# Mutating a nanobody against a DUF4258 domain

The site on this DUF4258 domain-containing protein from Thermodesulfobacteriota posed a mixed chemical problem. Acidic and basic side chains shared a helical stretch, beside loop histidines and hydrophobic strand residues. A binder had to cover the nonpolar surface while leaving charged and polar groups with partners or access to water. All structures and binding effects described here are model predictions, not experimental findings.

Target sequence: MGFTEVKARILNCLRSGEYDHEARGKIEVKNLLACGQVTEEDVIRLVSRTNGGQYVVSPHHADQTVMVHVFRPIHHGVTWYIKFYFIEPGAVFISVHL

Starting nanobody: QVQLQESGGGLVQAGGSLRLSCAASGTTLRIDPMGWYRQAPGKEREFVATILRSGFGVYADSVKGRFTISRDNAKNTVYLQMNSLKPEDTAVYYCAVDLWDDDRPDKPNYYWGQGTQVTVSS

Structure prediction before any mutation:
Amino acid sequence: MGFTEVKARILNCLRSGEYDHEARGKIEVKNLLACGQVTEEDVIRLVSRTNGGQYVVSPHHADQTVMVHVFRPIHHGVTWYIKFYFIEPGAVFISVHL
Amino acid sequence: QVQLQESGGGLVQAGGSLRLSCAASGTTLRIDPMGWYRQAPGKEREFVATILRSGFGVYADSVKGRFTISRDNAKNTVYLQMNSLKPEDTAVYYCAVDLWDDDRPDKPNYYWGQGTQVTVSS
Repeated sequence: MGFTEVKARILNCLRSGEYDHEARGKIEVKNLLACGQVTEEDVIRLVSRTNGGQYVVSPHHADQTVMVHVFRPIHHGVTWYIKFYFIEPGAVFISVHL
Repeated sequence: QVQLQESGGGLVQAGGSLRLSCAASGTTLRIDPMGWYRQAPGKEREFVATILRSGFGVYADSVKGRFTISRDNAKNTVYLQMNSLKPEDTAVYYCAVDLWDDDRPDKPNYYWGQGTQVTVSS
């Protein structure tokens, strides 16, 4: 699955509300969407501004069969980090932060 | 046509405070993020702060804890409260807005104000 398909799929998940967040473990301020500091619309705009040069994918450290997608959009000169993986029918966000 | 008008700059002693305002006129600014940049003489323009539609503020490391960005949607105005000012904060401060285009969502479309001078003396 390439960047264009990943981007389209996560935007669809965001617009349809078909997403969740990783369960709490060690608590850090790493998921501003989950804690309500940013809105779904904010994240849609950040994802929409992400291009292929700002995308990497890697295996999940806890389960290498799961691919973690990382978007690093730049907005007003500040890099955001948006990390997620897919679980049918939606997505799970790991990180939404600076 | 978007017009941005900065105000509130001036001369202040180190340790002092200023509040900058950016009043926006135009039909779309309530939707788009607004932010502040600054430029000292002989230096590149640098990011200071931005406020997302949610009201979430994002800050450059050099101003975290000292500056606070906020918004009054009824007045289409964004504020930058600058506390504990240092001589290195001396710059022209610019308000900027990203005019979002749904047809080209991956292209930034920044519109800039005229700037307001902030001078911090020792």

Numbering runs sequentially along each chain, without an antibody scheme. Each round mutated the running best nanobody, initially the starting design, and was compared with it.

## Round 1: Pro33→Arg

Pro33→Arg gave a predicted loss. The CDR1 proline had made no stable contact, and the variant could not be placed reliably on the target. A long, charged side chain may have fitted poorly near the target's His75 and His76. The mutation was dropped.

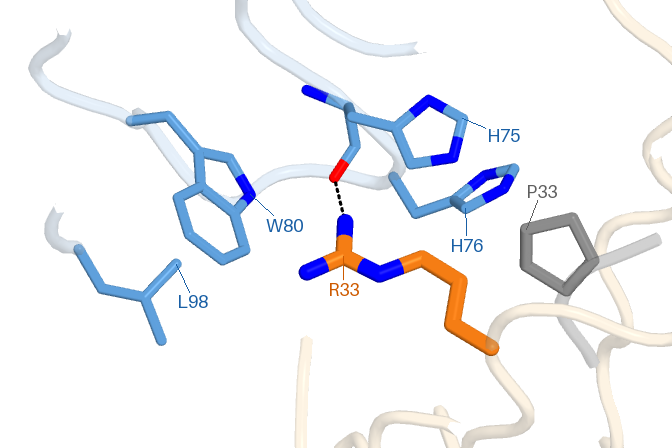
Pro33→Arg near the target's His75, His76, Trp80 and Leu98, with the old side chain gray, the new one orange and target residues blue. These views use one predicted model apiece and draw its polar contacts as dashes; the text counts only contacts that most of the models share.

## Round 2: Lys107→Glu + Pro108→Glu

Lys107→Glu + Pro108→Glu came out behind in the prediction. Both original CDR3 residues had only grazed the target's Arg49. Glutamates might have been expected to attract that arginine, but no dependable binding geometry emerged, and the pair was discarded.

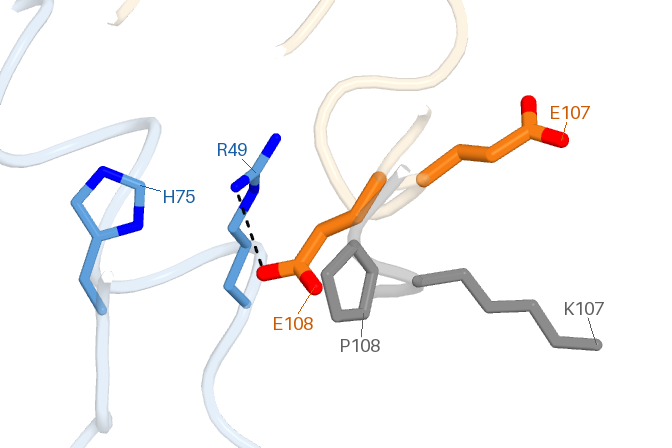
Lys107→Glu + Pro108→Glu beside the target's Arg49 and His75.

## Round 3: Pro33→Ser + Phe56→Glu

The predicted effect of Pro33→Ser + Phe56→Glu was negative. Unlike Pro33, Phe56 in CDR2 was well engaged, resting against the target's Leu32, Gln37, Val38, Trp80 and Leu98. Losing that ring was the likelier cause, although the variant's position was uncertain and the mutations came together. Neither was kept.

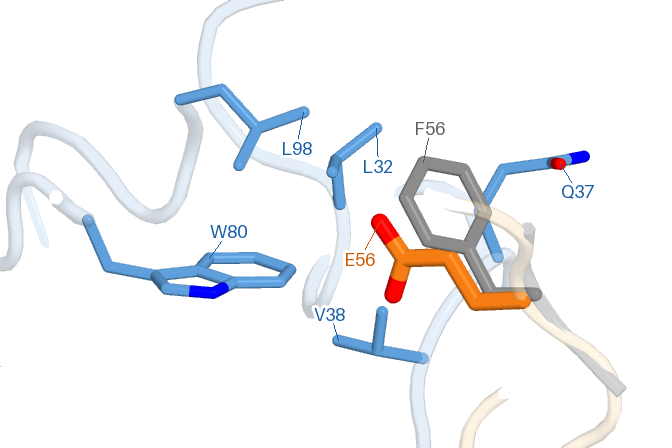
Phe56→Glu, overlaid on the earlier design's pose, with the target's Leu32, Gln37, Val38, Trp80 and Leu98.

## Round 4: Phe56→Glu

Phe56→Glu alone was predicted to weaken binding, so a loss did not require Ser33. The arrangement of the complex was again unclear. A carboxylate on this mostly hydrophobic target patch would probably give up water without finding a compensating charge. Phe56 stayed.

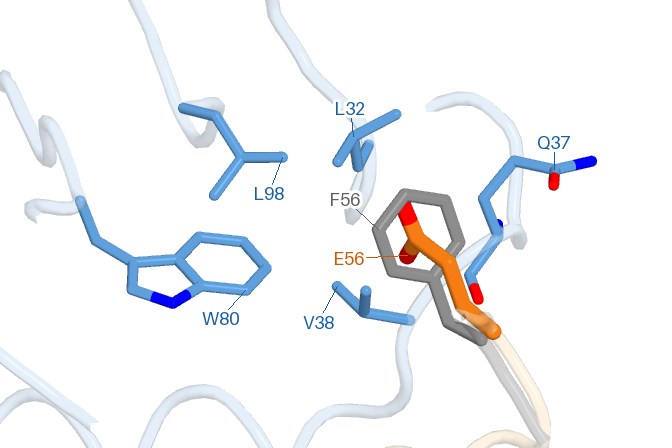
Phe56→Glu superimposed on the earlier pose, among the target's Leu32, Gln37, Val38, Trp80 and Leu98.

## Round 5: Leu52→Ser + Pro108→Gly

Leu52→Ser + Pro108→Gly produced a predicted loss and was set aside. Leu52 had lain against the target's Asp42 and Trp80, while Pro108 only brushed its Arg49. Serine offered less nonpolar surface and glycine may have loosened CDR3, but no trustworthy complex was available to support either explanation.

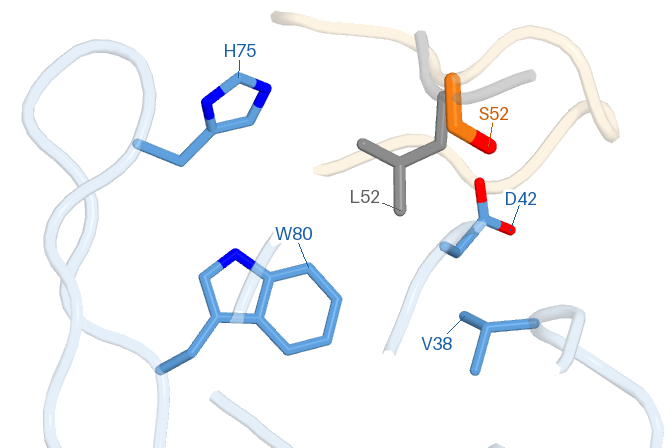
Leu52→Ser, laid onto the earlier pose, near the target's Val38, Asp42, His75 and Trp80.

## Round 6: Ser54→Tyr + Pro105→His

With Ser54→Tyr + Pro105→His, the nanobody fell behind in the prediction. Ser54 had nestled against the target's Val38, hydrogen bonding to its Asp42 and the backbone of Gln37. Pro105 had made a backbone hydrogen bond to the target's Arg49. The variant's placement was unresolved; tyrosine may have crowded the serine's niche, or histidine reshaped CDR3. Both were dropped.

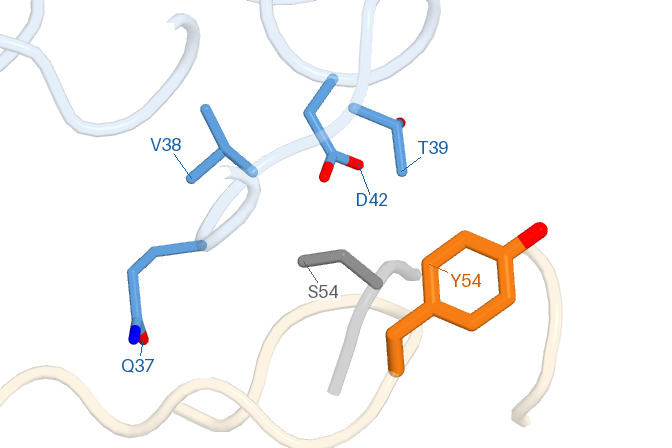
Ser54→Tyr with the target's Gln37, Val38, Thr39 and Asp42.

## Round 7: Ser54→Phe + Asp98→Glu

Ser54→Phe + Asp98→Glu had a negative predicted effect and was not retained. Phenylalanine lacked Ser54's hydrogen-bonding hydroxyl, while glutamate kept the charge but altered the reach of Asp98, which had formed a salt bridge with the target's Arg49. Either could have mattered, and the new contacts could not be read reliably.

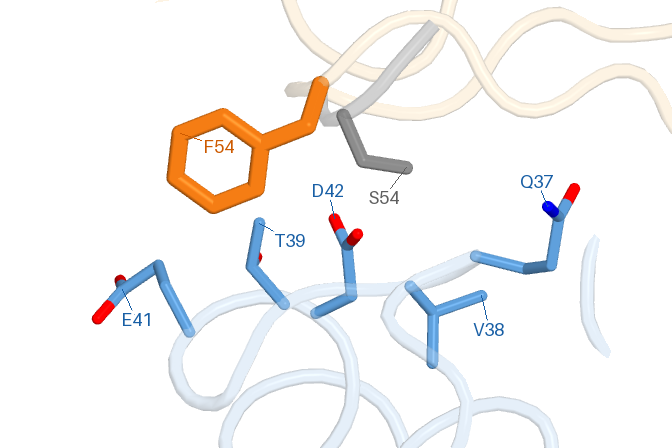
Ser54→Phe, placed on the earlier pose, beside the target's Gln37, Val38, Thr39, Glu41 and Asp42.

## Round 8: Trp100→Tyr

Trp100→Tyr was predicted to weaken binding. The CDR3 tryptophan had covered the target's Arg45 and Ser48, whereas the tyrosine variant had no well-defined orientation. An indole offers an arginine a broad face for packing and cation–π attraction, which the smaller ring perhaps could not match. Trp100 remained.

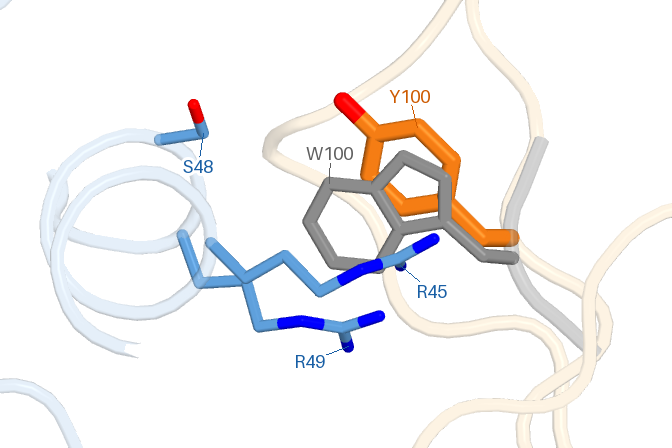
Trp100→Tyr next to the target's Arg45, Ser48 and Arg49.

## Round 9: Asp106→Glu + Pro108→Tyr

Asp106→Glu + Pro108→Tyr gave a predicted gain. Glu106, like the aspartate, only skimmed the target's Ser48 and Arg49. Where proline had hardly reached, Tyr108 leaned on the target's Arg49 and hydrogen bonded to its His75. The binder's Lys107 gained a backbone hydrogen bond to Arg49, while its Arg53 lost a salt bridge with the target's Glu41.

Tyrosine, with both a ring and a hydroxyl, seemed the likelier contributor, but was not tested alone. The double mutant became the running best.

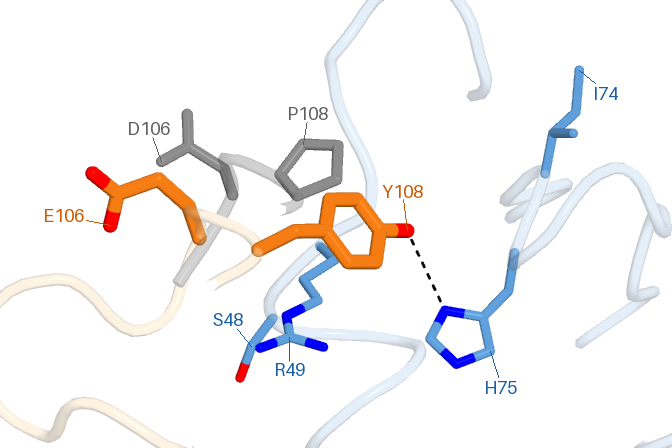
Asp106→Glu + Pro108→Tyr with the target's Ser48, Arg49, Ile74 and His75.

## Round 10: Val58→Leu + Asn109→Val

A large predicted loss followed Val58→Leu + Asn109→Val. Val58 had fitted against the target's Val78 and Leu98, and Asn109 had been at the fringe of its Arg49. Leucine preserved hydrophobicity but may have been too long, or valine may have disturbed CDR3. No convincing complex emerged, and both were discarded.

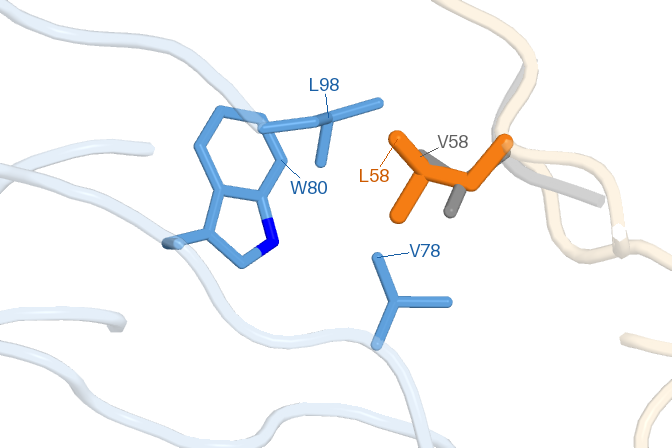
Val58→Leu near the target's Val78, Trp80 and Leu98.

## Round 11: Ser54→Asn + Tyr108→Ile

Ser54→Asn + Tyr108→Ile came out far behind in the prediction, and its placement was doubtful. Isoleucine could not reproduce Tyr108's hydrogen bond to the target's His75. Asparagine, though polar, may have missed the geometry Ser54 used with the target's Gln37 and Asp42. The running best was unchanged.

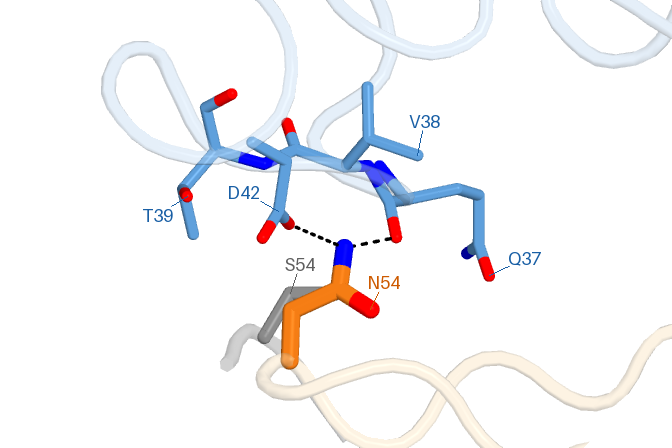
Ser54→Asn beside the target's Gln37, Val38, Thr39 and Asp42.

## Round 12: Phe56→Met + Tyr108→Ile

For Phe56→Met + Tyr108→Ile, the predicted effect was negative. The pair removed the rings that had met the target's hydrophobic patch and its Arg49 and His75, and left no reliable binding mode. The loss was smaller than in the preceding round, which shared Ile108, suggesting that Met56 was better tolerated than Asn54. Neither mutation was kept.

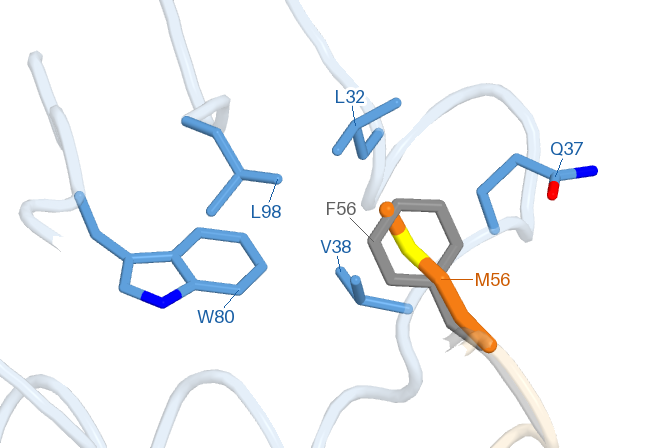
Phe56→Met among the target's Leu32, Gln37, Val38, Trp80 and Leu98.

## Round 13: Asp32→Gly + Phe56→Asp

Asp32→Gly + Phe56→Asp was predicted to weaken binding sharply and was dropped. Glycine removed the binder carboxylate that had paired with the target's Arg45, and aspartate replaced the ring on the hydrophobic patch with a charge. Both plausibly contributed, though the variant could not be positioned with confidence.

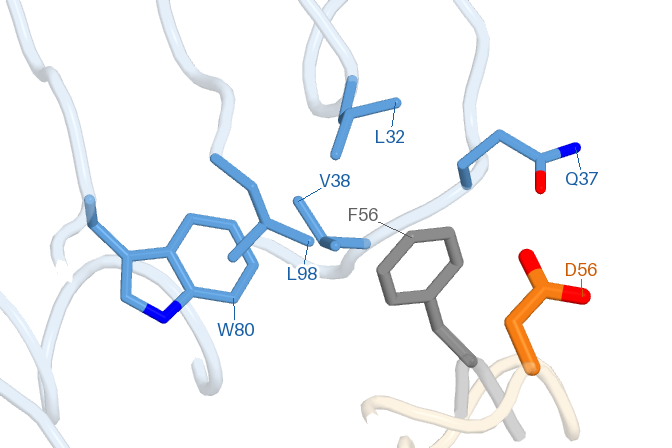
Phe56→Asp, overlaid on the earlier pose, with the target's Leu32, Gln37, Val38, Trp80 and Leu98.

## Round 14: Pro33→Thr + Lys107→Val

Pro33→Thr + Lys107→Val gave a large predicted gain. Pro33 had by now been resting on the target's Arg45; Thr33 instead hydrogen bonded to its His75 and packed against His75 and His76. Val107 gave up lysine's backbone hydrogen bond and merely grazed the target's Arg49.

The target's His76 also gained a backbone hydrogen bond with the binder's Tyr37 and packing from Asp98, but lost contact with Phe47. The binder's Arg53 lost contacts with the target's Glu41 and Asp42, and its Arg30 approached the like-charged target Arg45.

A compact hydroxyl may have suited the histidines, and removing lysine may have eased repulsion near Arg49. Their shares could not be separated, and both entered the running best.

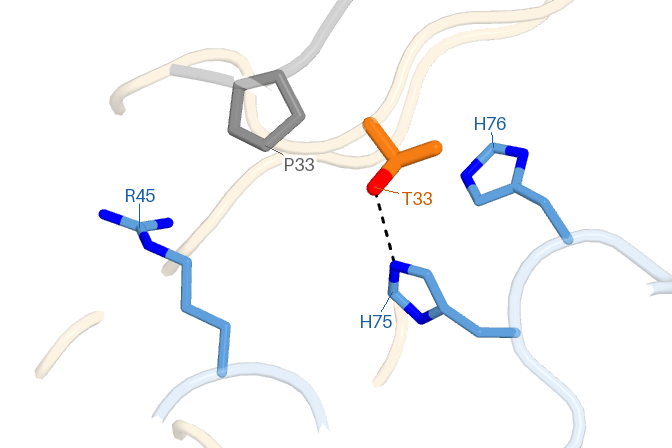
Pro33→Thr with the target's Arg45, His75 and His76.

## Round 15: Val107→Glu + Tyr108→Glu

Val107→Glu + Tyr108→Glu brought a large predicted loss. Tyr108 had packed against the target's Arg49 and His75, hydrogen bonding to His75 and the Ile74 backbone. Glu108 only brushed these residues, and Glu107 stayed peripheral.

The binder's Asp32 gained a salt bridge to the target's Arg49, but Pro105 lost its backbone bond there and Asp98 no longer packed on the target's His76. Added charge apparently could not replace the ring's fit, and the pair was discarded.

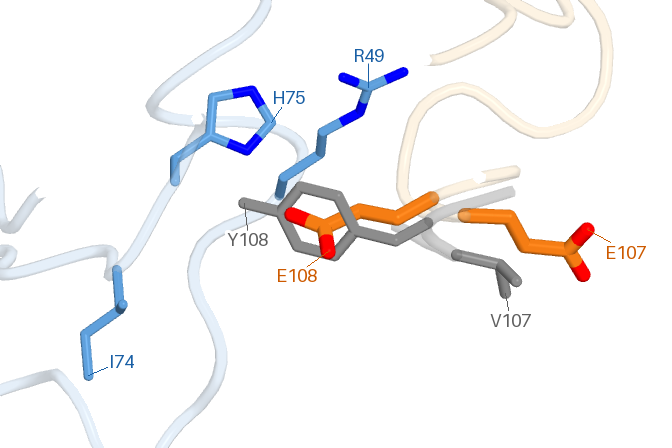
Val107→Glu + Tyr108→Glu beside the target's Arg49, Ile74 and His75.

## Round 16: Pro105→Leu

Pro105→Leu came out behind in the prediction. The backbone hydrogen bond at this position moved from the target's Arg49 to its Arg45, which also gained contacts with the binder's Asp32 and Asp98. However, the binder's Leu99 lost a backbone bond to Arg49, Trp100 left the target's Ser48, and Asp32 neared the like-charged target Asp42. Proline probably held CDR3 in register, and it stayed.

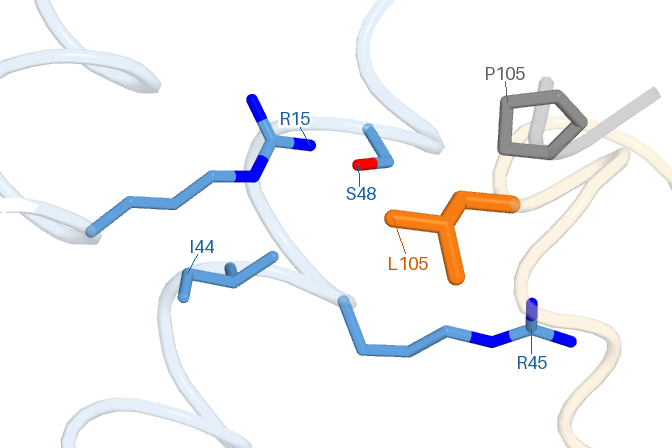
Pro105→Leu near the target's Arg15, Ile44, Arg45 and Ser48.

## Round 17: Asp32→Leu + Phe56→Leu

The predicted effect of Asp32→Leu + Phe56→Leu was strongly negative, and the complex was poorly defined. Leucine could not replace the binder's salt bridge from Asp32 to the target's Arg45. At position 56 it kept nonpolar character but offered less surface to the target's Trp80 and its neighbors. Either could explain the result, and neither was retained.

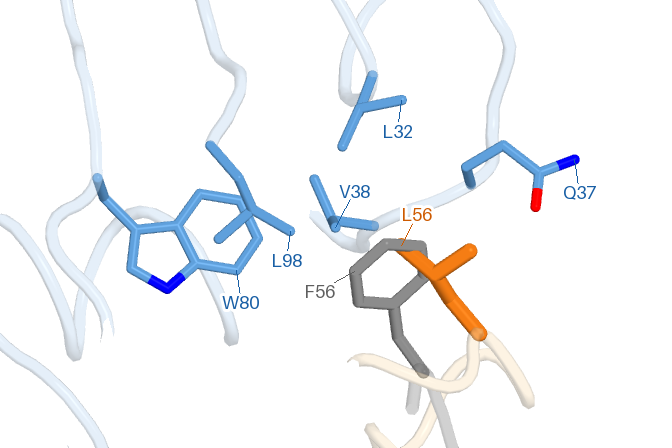
Phe56→Leu with the target's Leu32, Gln37, Val38, Trp80 and Leu98.

## Round 18: Ile31→Val + Gly57→Pro

Ile31→Val + Gly57→Pro was predicted to strengthen binding. Neither position had a stable target contact before or after, and the binder's Leu99 lost its backbone hydrogen bond to the target's Arg49, so contacts did not explain the result. Proline may have stiffened CDR2 beside Phe56. Both mutations were carried forward.

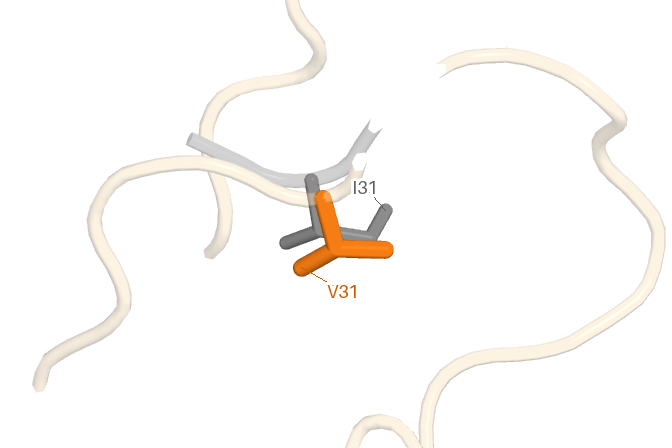
Ile31→Val, with no target residue close enough to be drawn.

## Round 19: Tyr110→Val

Tyr110→Val came out ahead in the prediction and was kept. Tyrosine had packed against the target's His76, which valine hardly reached, and the binder's Tyr108 now took up packing there. Removing one ring may have let the other settle against the histidine loop.

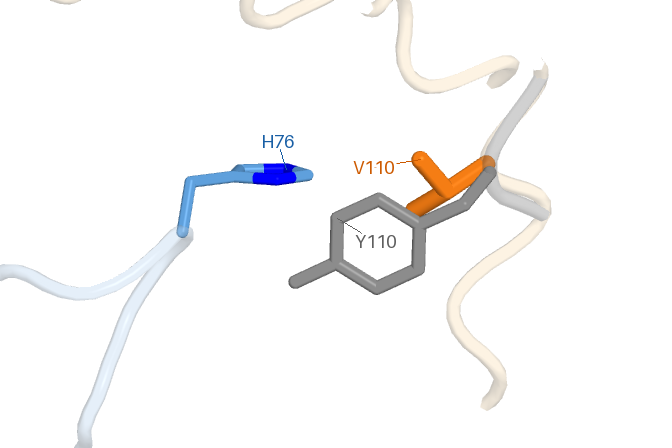
Tyr110→Val beside the target's His76.

## The resulting design

The overall best carried Ile31→Val + Pro33→Thr + Gly57→Pro + Asp106→Glu + Lys107→Val + Pro108→Tyr + Tyr110→Val. It came out far ahead of the start in the prediction, with a confidently modelled interface.

Final nanobody: QVQLQESGGGLVQAGGSLRLSCAASGTTLRVDTMGWYRQAPGKEREFVATILRSGFPVYADSVKGRFTISRDNAKNTVYLQMNSLKPEDTAVYYCAVDLWDDDRPEVYNVYWGQGTQVTVSS

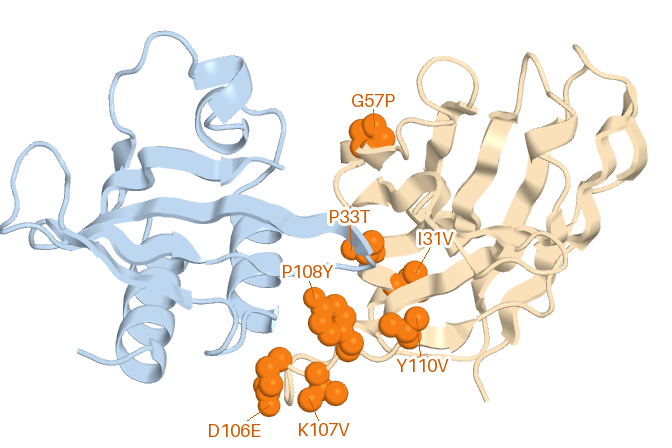
The final complex, with the target pale blue, the binder pale orange and side chains that differ from the start as orange spheres.

## What this target wants from a binder

On the target's hydrophobic patch around Val38, Val78, Trp80 and Leu98, the predictions favored an aromatic Phe56 flanked by nonpolar Leu52 and Val58, with a small Ser54 hydrogen bonding to the target's Asp42. At the target's Arg45 and Arg49, they favored the carboxylates of Asp32 and Asp98, the broad ring of Trp100, and Pro105 to position the backbone. At the target's His75 and His76, they favored groups that both pack and hydrogen bond, Thr33 and Tyr108, supported by framework Tyr37 and a small residue at binder position 110.

The predictions disfavored arginine at binder position 33, acid at 56, a smaller ring at 100, leucine at 105 and a pair of glutamates at 107 and 108. Larger side chains at 54 and loss of the acid at 32 also accompanied predicted losses, although only in paired mutations, so those cautions are less certain.